Scientist: What is the target, and where does the binder sit?

Colleague: It is a response regulator from Phyllobacteriaceae, possibly just one domain of it. A nanobody covers a short strand and the loops and helices around it. Every structure and outcome here comes from computation, not from measurement.

Scientist: The target sequence is: MRILLLEDEFLIAMDVEQLCRDNGAREVVTVKDLDEIEQDKVAENFDAAILDVMVSGTSTLGFARRIRAQRLPFIFASGYTDMDEVFQTFPGIPVVDKPYSGGDLIEALAAAISRLRGSGRV

The starting nanobody, numbered sequentially rather than by an antibody scheme, is: QVQLVESGGGVVQPGRSLRLSCAASGFVSRIVWEGWYRQAPGKQRELVASIRVASGSTNYADSVKGRFTISRDNSKNTMYLQMNSLKPEDTAVYYCATVVKLGYIFDWYWGQGTQVTVSS

Folding the sequences together gives this model.
């Protein structure tokens, strides 16, 4: 499983990368700026994503809409603010509040993948 | 775990009113946000209205502003949607949804839906 991680805080990204590998991920690609990635081809290159709501001062919600249209499973890892917009815009998408445990993150990611399992080859 | 039961759907003529209810049970003290979504045949599920449990702050889709009112009775853990001046385009299955915070996870629970049909 190849995971895209949008996280601009280095120590948080390192912890999440290690957690994902310890739970069976083959590769974690960490991106701290949306300009670093081809946003319309993410599902061709990744099996799931973990998104901070804000990276480098930029909201990831527009990006989340694009990967949802590509049928890529994802979760949000979020701070306290902006939760209403996430809930309103992304019904049913798991959110993990910072600071989260490794178990919380992995459980949320598994739930997101399971929700899309019936869609087949994505 | 939270269980949601919707009621109040039905068939009405344009211009009439309906009131939907969504009763929550289970771990209801952890509910932080609730909303009504609707889905018409062949369309994606869309937000209708939402309410933040602690503050009572509300939000509405533009298509229902001024006609629909969301409210919550926190003592009964029941959310309501008052739907006035109903139009044929309001025809959909209406779902209540809750967001529960357990530790550091925000988790979703959905009702099974209630049909609202507005036809002459």

What does the binder change W33V do in CDR1?

Colleague: The modelled interface is about as good as before. Tryptophan lies against the target's F87 and Q88, while valine reaches only F87, and binder D107 picks up target P94. The large ring seems dispensable. The starting design remains the incumbent, our best so far.

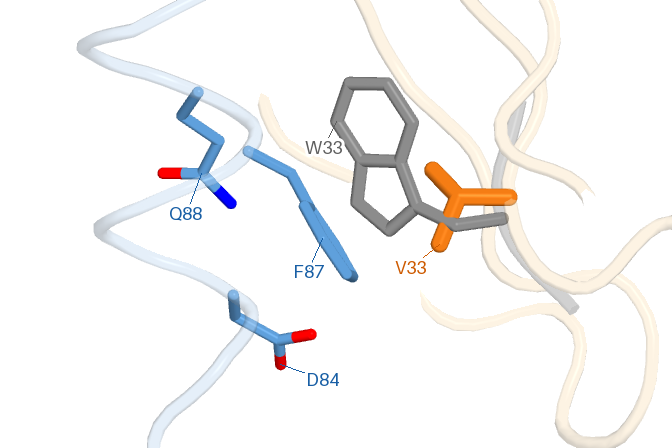
W33V near target D84, F87 and Q88, with the old side chain gray, the new one orange and target residues blue. These views use one predicted model apiece and draw its polar contacts as dashes; the text follows the consensus of the predictions, so the two can differ.

Scientist: And a polar residue there, W33Q?

Colleague: Predicted binding holds level again. Glutamine also keeps target F87 and loses Q88, while binder I105 and D107 gain contacts with target E107 and P94, respectively. The incumbent stays.

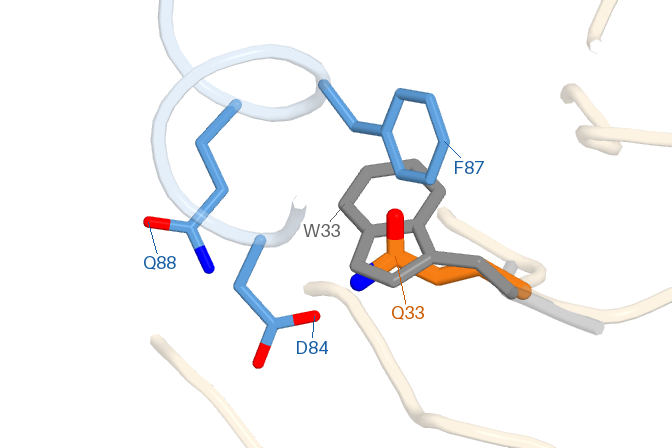
W33Q beside target D84, F87 and Q88.

Scientist: What about V99A in CDR3?

Colleague: The modelled interface deteriorates sharply, so valine stays. It rests against target F87, and trimming it to alanine plausibly leaves a gap beside that ring. The mutant cannot be placed reliably on the target, so its contacts are unknown.

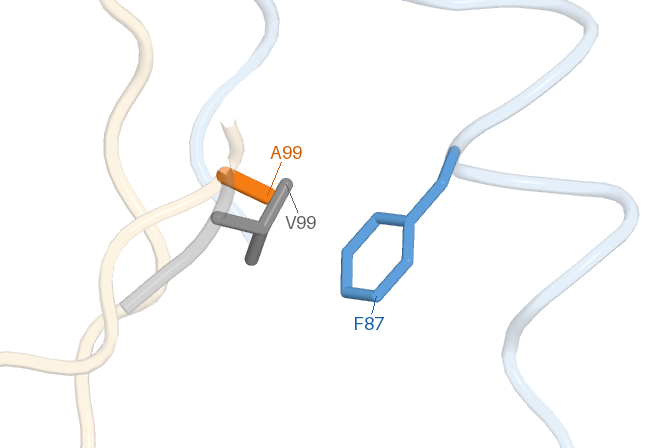
V99A with target F87.

Scientist: How does K101T, in the same loop, fare?

Colleague: It is predicted to weaken binding and is dropped. Lysine forms a salt bridge with target D97, which short, neutral threonine cannot make. That is the likely cost, though this mutant also lacks a dependable model of the complex.

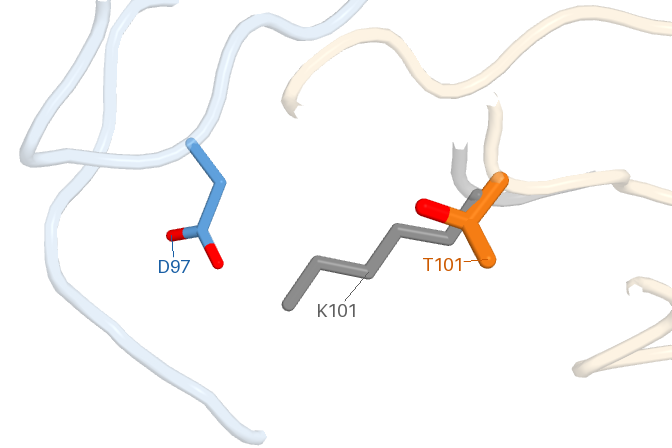
K101T with target D97.

Scientist: Further along CDR3, what happens with F106K?

Colleague: The modelled interface improves greatly, and this mutant becomes the incumbent. Phenylalanine touches target F87, V95 and D97. Lysine gives up F87 but keeps the backbone hydrogen bond to V95 and adds a salt bridge to D97. A second positive charge, alongside binder K101, probably suits that aspartate better than a ring does. Binder I105 also gains target E107, and binder D107 gains target P94.

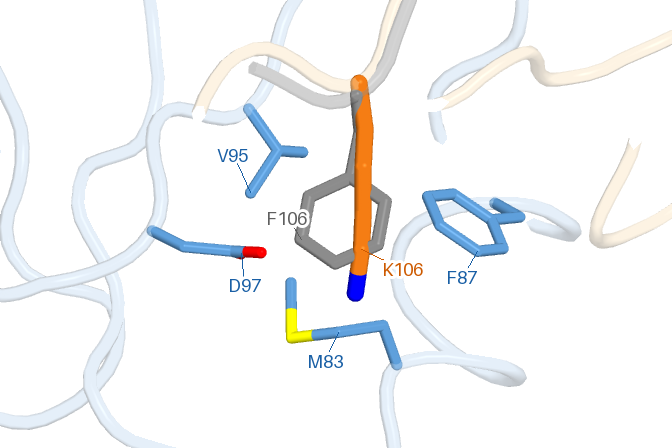
F106K among target M83, F87, V95 and D97.

Scientist: With K106 in place, what does Y104S do in that loop?

Colleague: It is predicted to strengthen binding, so the incumbent now carries both changes. Tyrosine leans on target D97 and P99. Serine preserves the backbone pairing with D97, trades P99 for Y100, and hydrogen bonds to the target's D104 through both backbone and side chain. Those new polar contacts may explain the gain.

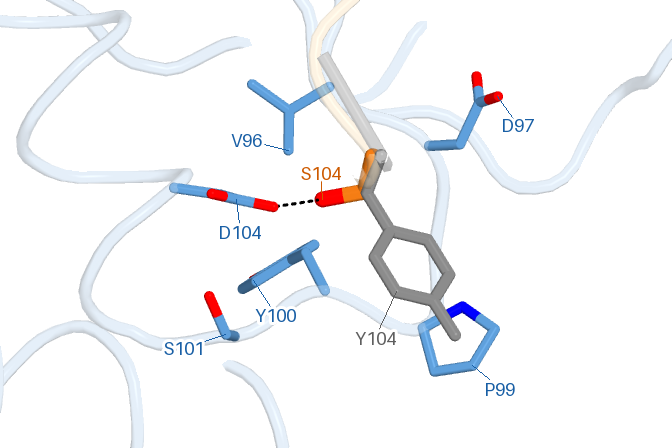
Y104S with target D97, P99, Y100 and D104.

Scientist: And W108Q, toward the end of CDR3?

Colleague: Predicted binding weakens greatly, and tryptophan is kept. It spreads across target F87, P91, G92 and I93 and hydrogen bonds to the I93 backbone. Glutamine retains F87 and bonds to the G92 backbone instead. Elsewhere, binder Y37 loses its packing against target P91, as does binder R52 against target D84. New contacts, from binder W33 and R52 to target M83 and from binder S50 to target D84, apparently cannot compensate.

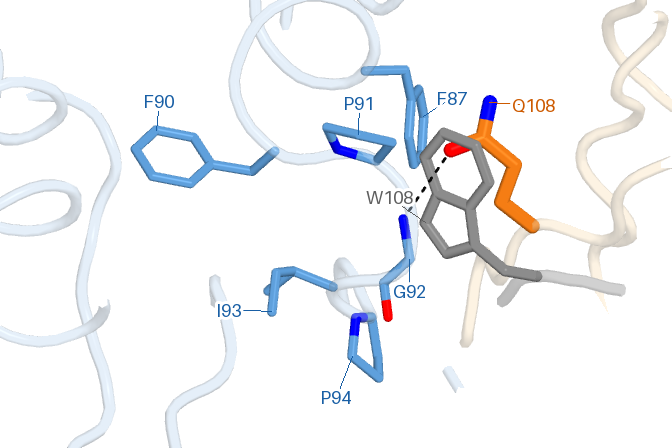
W108Q against target F87, P91, G92 and I93.

Scientist: What about its neighbour, with D107Y?

Colleague: The modelled interface deteriorates badly. In the incumbent, this aspartate touches target P94 and forms a salt bridge with target R115. Tyrosine exchanges both for a hydrogen bond to target E107, seemingly a poor substitute for the charge pair. Aspartate stays.

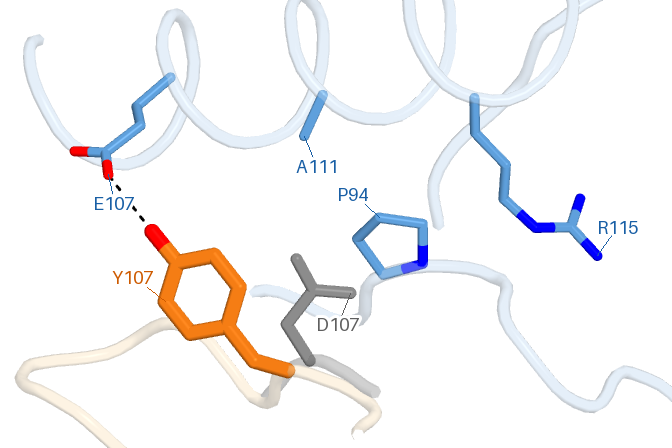
D107Y near target P94, E107, A111 and R115.

Scientist: Back at binder position 104, how does S104K compare?

Colleague: It roughly ties in predicted binding, so serine stays. Lysine keeps the backbone pairing with target D97. It loses the hydrogen bonds to target D104 but still lies against that residue, and it bonds to the backbone of target P99. One set of polar contacts may be replacing another, and there appears to be room for a long side chain.

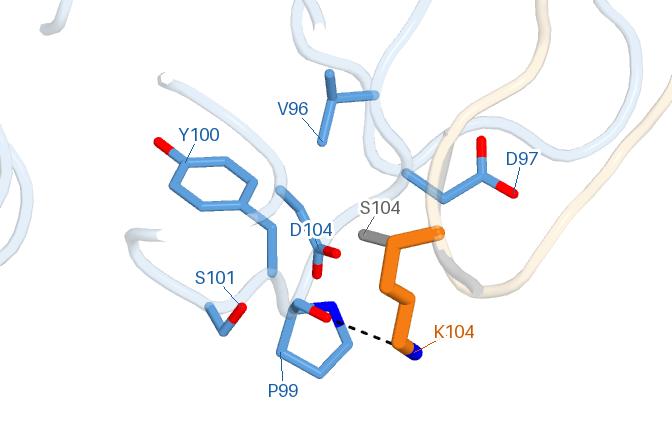
S104K with target D97, P99, Y100 and D104.

Scientist: What does D107L do?

Colleague: It is predicted to weaken binding substantially and is set aside. Leucine still touches target P94 but cannot pair with target R115, which suggests that packing alone does not replace the charge.

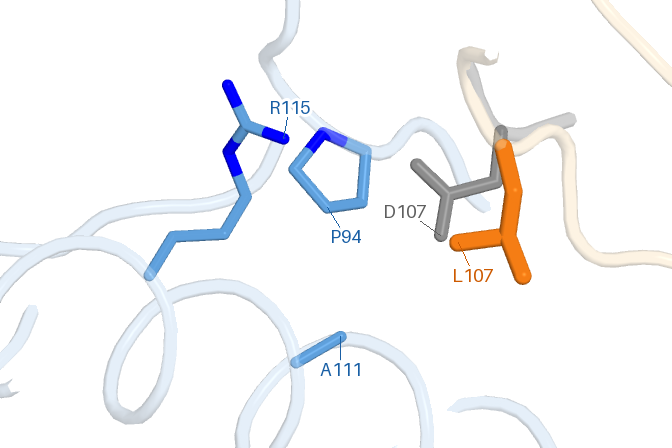
D107L near target P94, A111 and R115.

Scientist: And the smaller D107A?

Colleague: Here too the modelled interface deteriorates steeply. Alanine makes no lasting contact with the target, and binder W108 stops packing against target I93. Aromatic, aliphatic and small replacements all lose the salt bridge, making it the likeliest reason to keep aspartate.

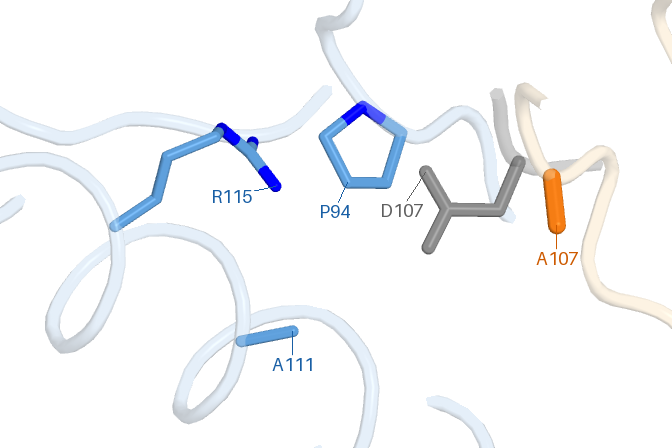
D107A alongside target P94, A111 and R115.

Scientist: How about I105R, also in CDR3?

Colleague: Expected binding is far weaker, so isoleucine remains. It sits against D104, E107 and A108 on a target helix. Arginine gains a salt bridge to that E107 but loses A108. Binder D107 also loses target P94 and R115, and binder W108 no longer packs against target I93. The new charge pair seems to come at the cost of unsettling the neighbouring residues.

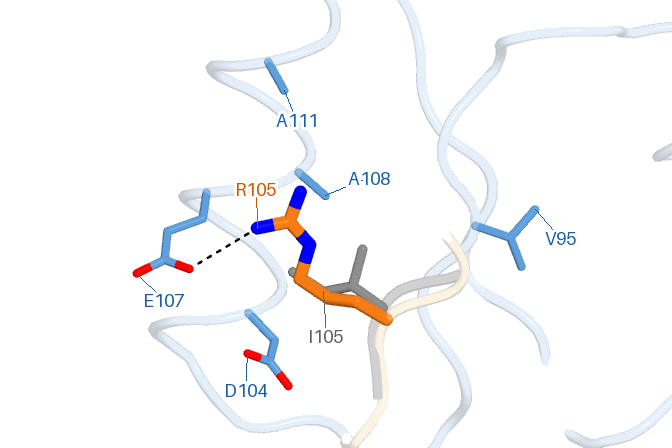
I105R beside target D104, E107 and A108.

Scientist: Over in CDR2, what comes of N59Q?

Colleague: The prediction barely moves. Asparagine rests on target Q88, while the longer glutamine hydrogen bonds to both Q88 and D84. The contacts do not explain why these bonds bring no gain. The incumbent stands.

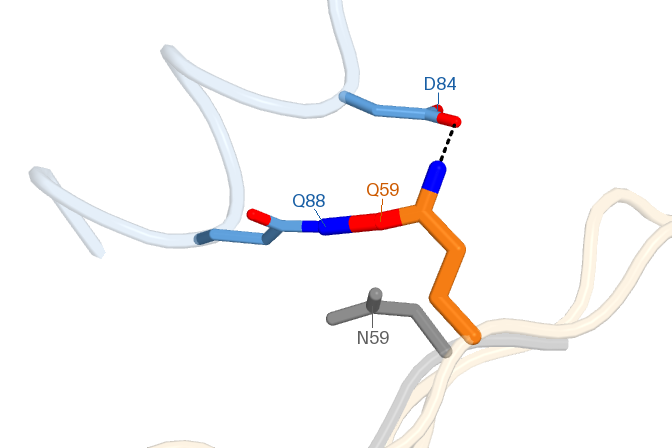
N59Q with target D84 and Q88.

Scientist: What happens with W108L?

Colleague: The modelled interface deteriorates severely, and the change is dropped. Leucine reaches target F87 and P91 but loses G92 and I93, including the hydrogen bond. Binder W33, Y37 and R52 also lose packing against target F87, P91 and D84, respectively. Hydrophobicity alone appears insufficient.

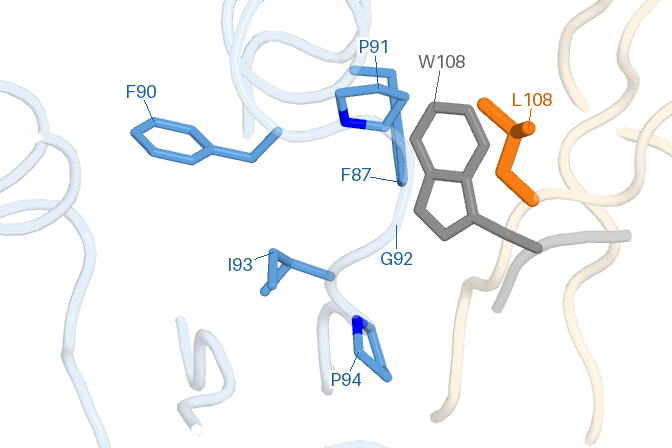
W108L against target F87, P91, G92 and I93.

Scientist: And W108N?

Colleague: It is predicted to weaken binding greatly, so tryptophan stays. No trustworthy arrangement emerges from which to read new contacts. Presumably a small amide cannot cover the target loop as the broad indole ring does.

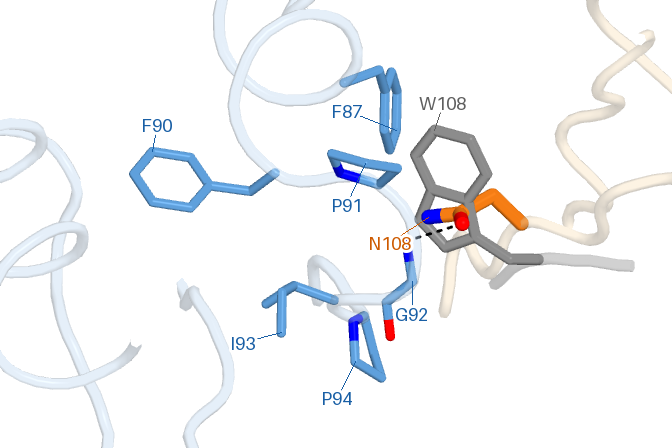
W108N near target F87, P91, G92 and I93.

Scientist: How does S104I turn out?

Colleague: The modelled interface deteriorates by a wide margin, leaving serine in place. Isoleucine keeps the backbone pairing with target D97 and touches target V96, Y100 and D104, but the hydrogen bonds to that D104 vanish. Binder K106 also stops packing against target D97. Since lysine is tolerated, the trouble is probably a branched, nonpolar side chain rather than size alone.

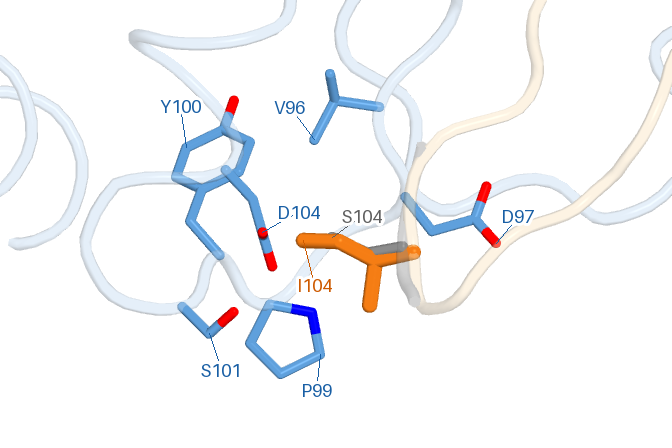
S104I with target V96, D97, Y100 and D104.

Scientist: What about W33F in CDR1?

Colleague: Predicted binding is essentially unchanged, and the incumbent holds. Its tryptophan touches only target F87, while phenylalanine adds D84 and Q88. As with valine and glutamine, the identity of this side chain seems to matter little.

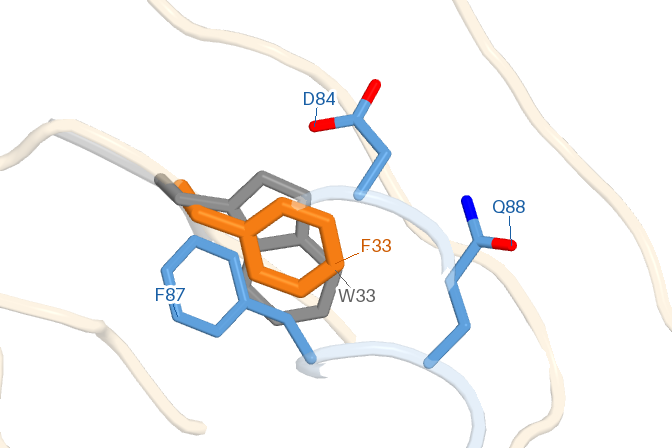
W33F beside target D84, F87 and Q88.

Scientist: Which design is best overall?

Colleague: The one carrying F106K and Y104S. Its interface is modelled with confidence, and it is predicted to bind far better than the start. Its sequence is: QVQLVESGGGVVQPGRSLRLSCAASGFVSRIVWEGWYRQAPGKQRELVASIRVASGSTNYADSVKGRFTISRDNSKNTMYLQMNSLKPEDTAVYYCATVVKLGSIKDWYWGQGTQVTVSS

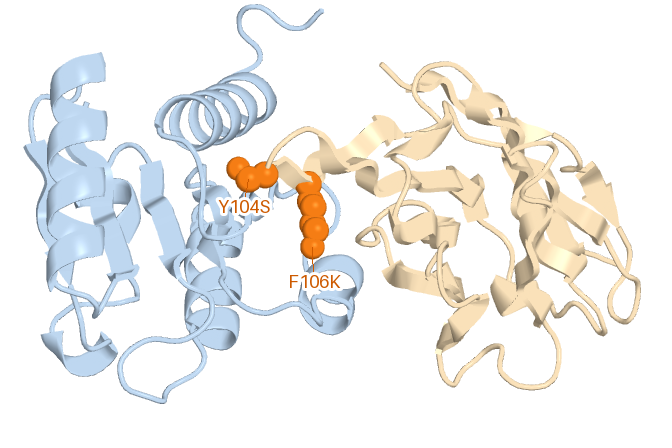
The whole final complex, with the target pale blue, the binder pale orange and the side chains from Y104S and F106K as orange spheres.

Scientist: So what does this target want from a binder?

Colleague: The predictions favor a CDR3 that pairs its backbone with the target strand at V95 and D97 and matches the nearby charges. That means lysines at binder positions 101 and 106 for target D97, and aspartate at binder 107 for target R115. At binder 104 they favor serine, with lysine about equal, tyrosine poorer and isoleucine much poorer. For packing, they favor binder V99 against target F87, binder I105 against the helix, and binder W108 across the target loop from P91 to I93.

Binder positions 33 and 59 tolerate the substitutions tried. The changes to avoid, by these predictions, are shrinking the binder's V99 or W108, removing the charge from its K101 or D107, and replacing its I105 with arginine, even though that adds a salt bridge.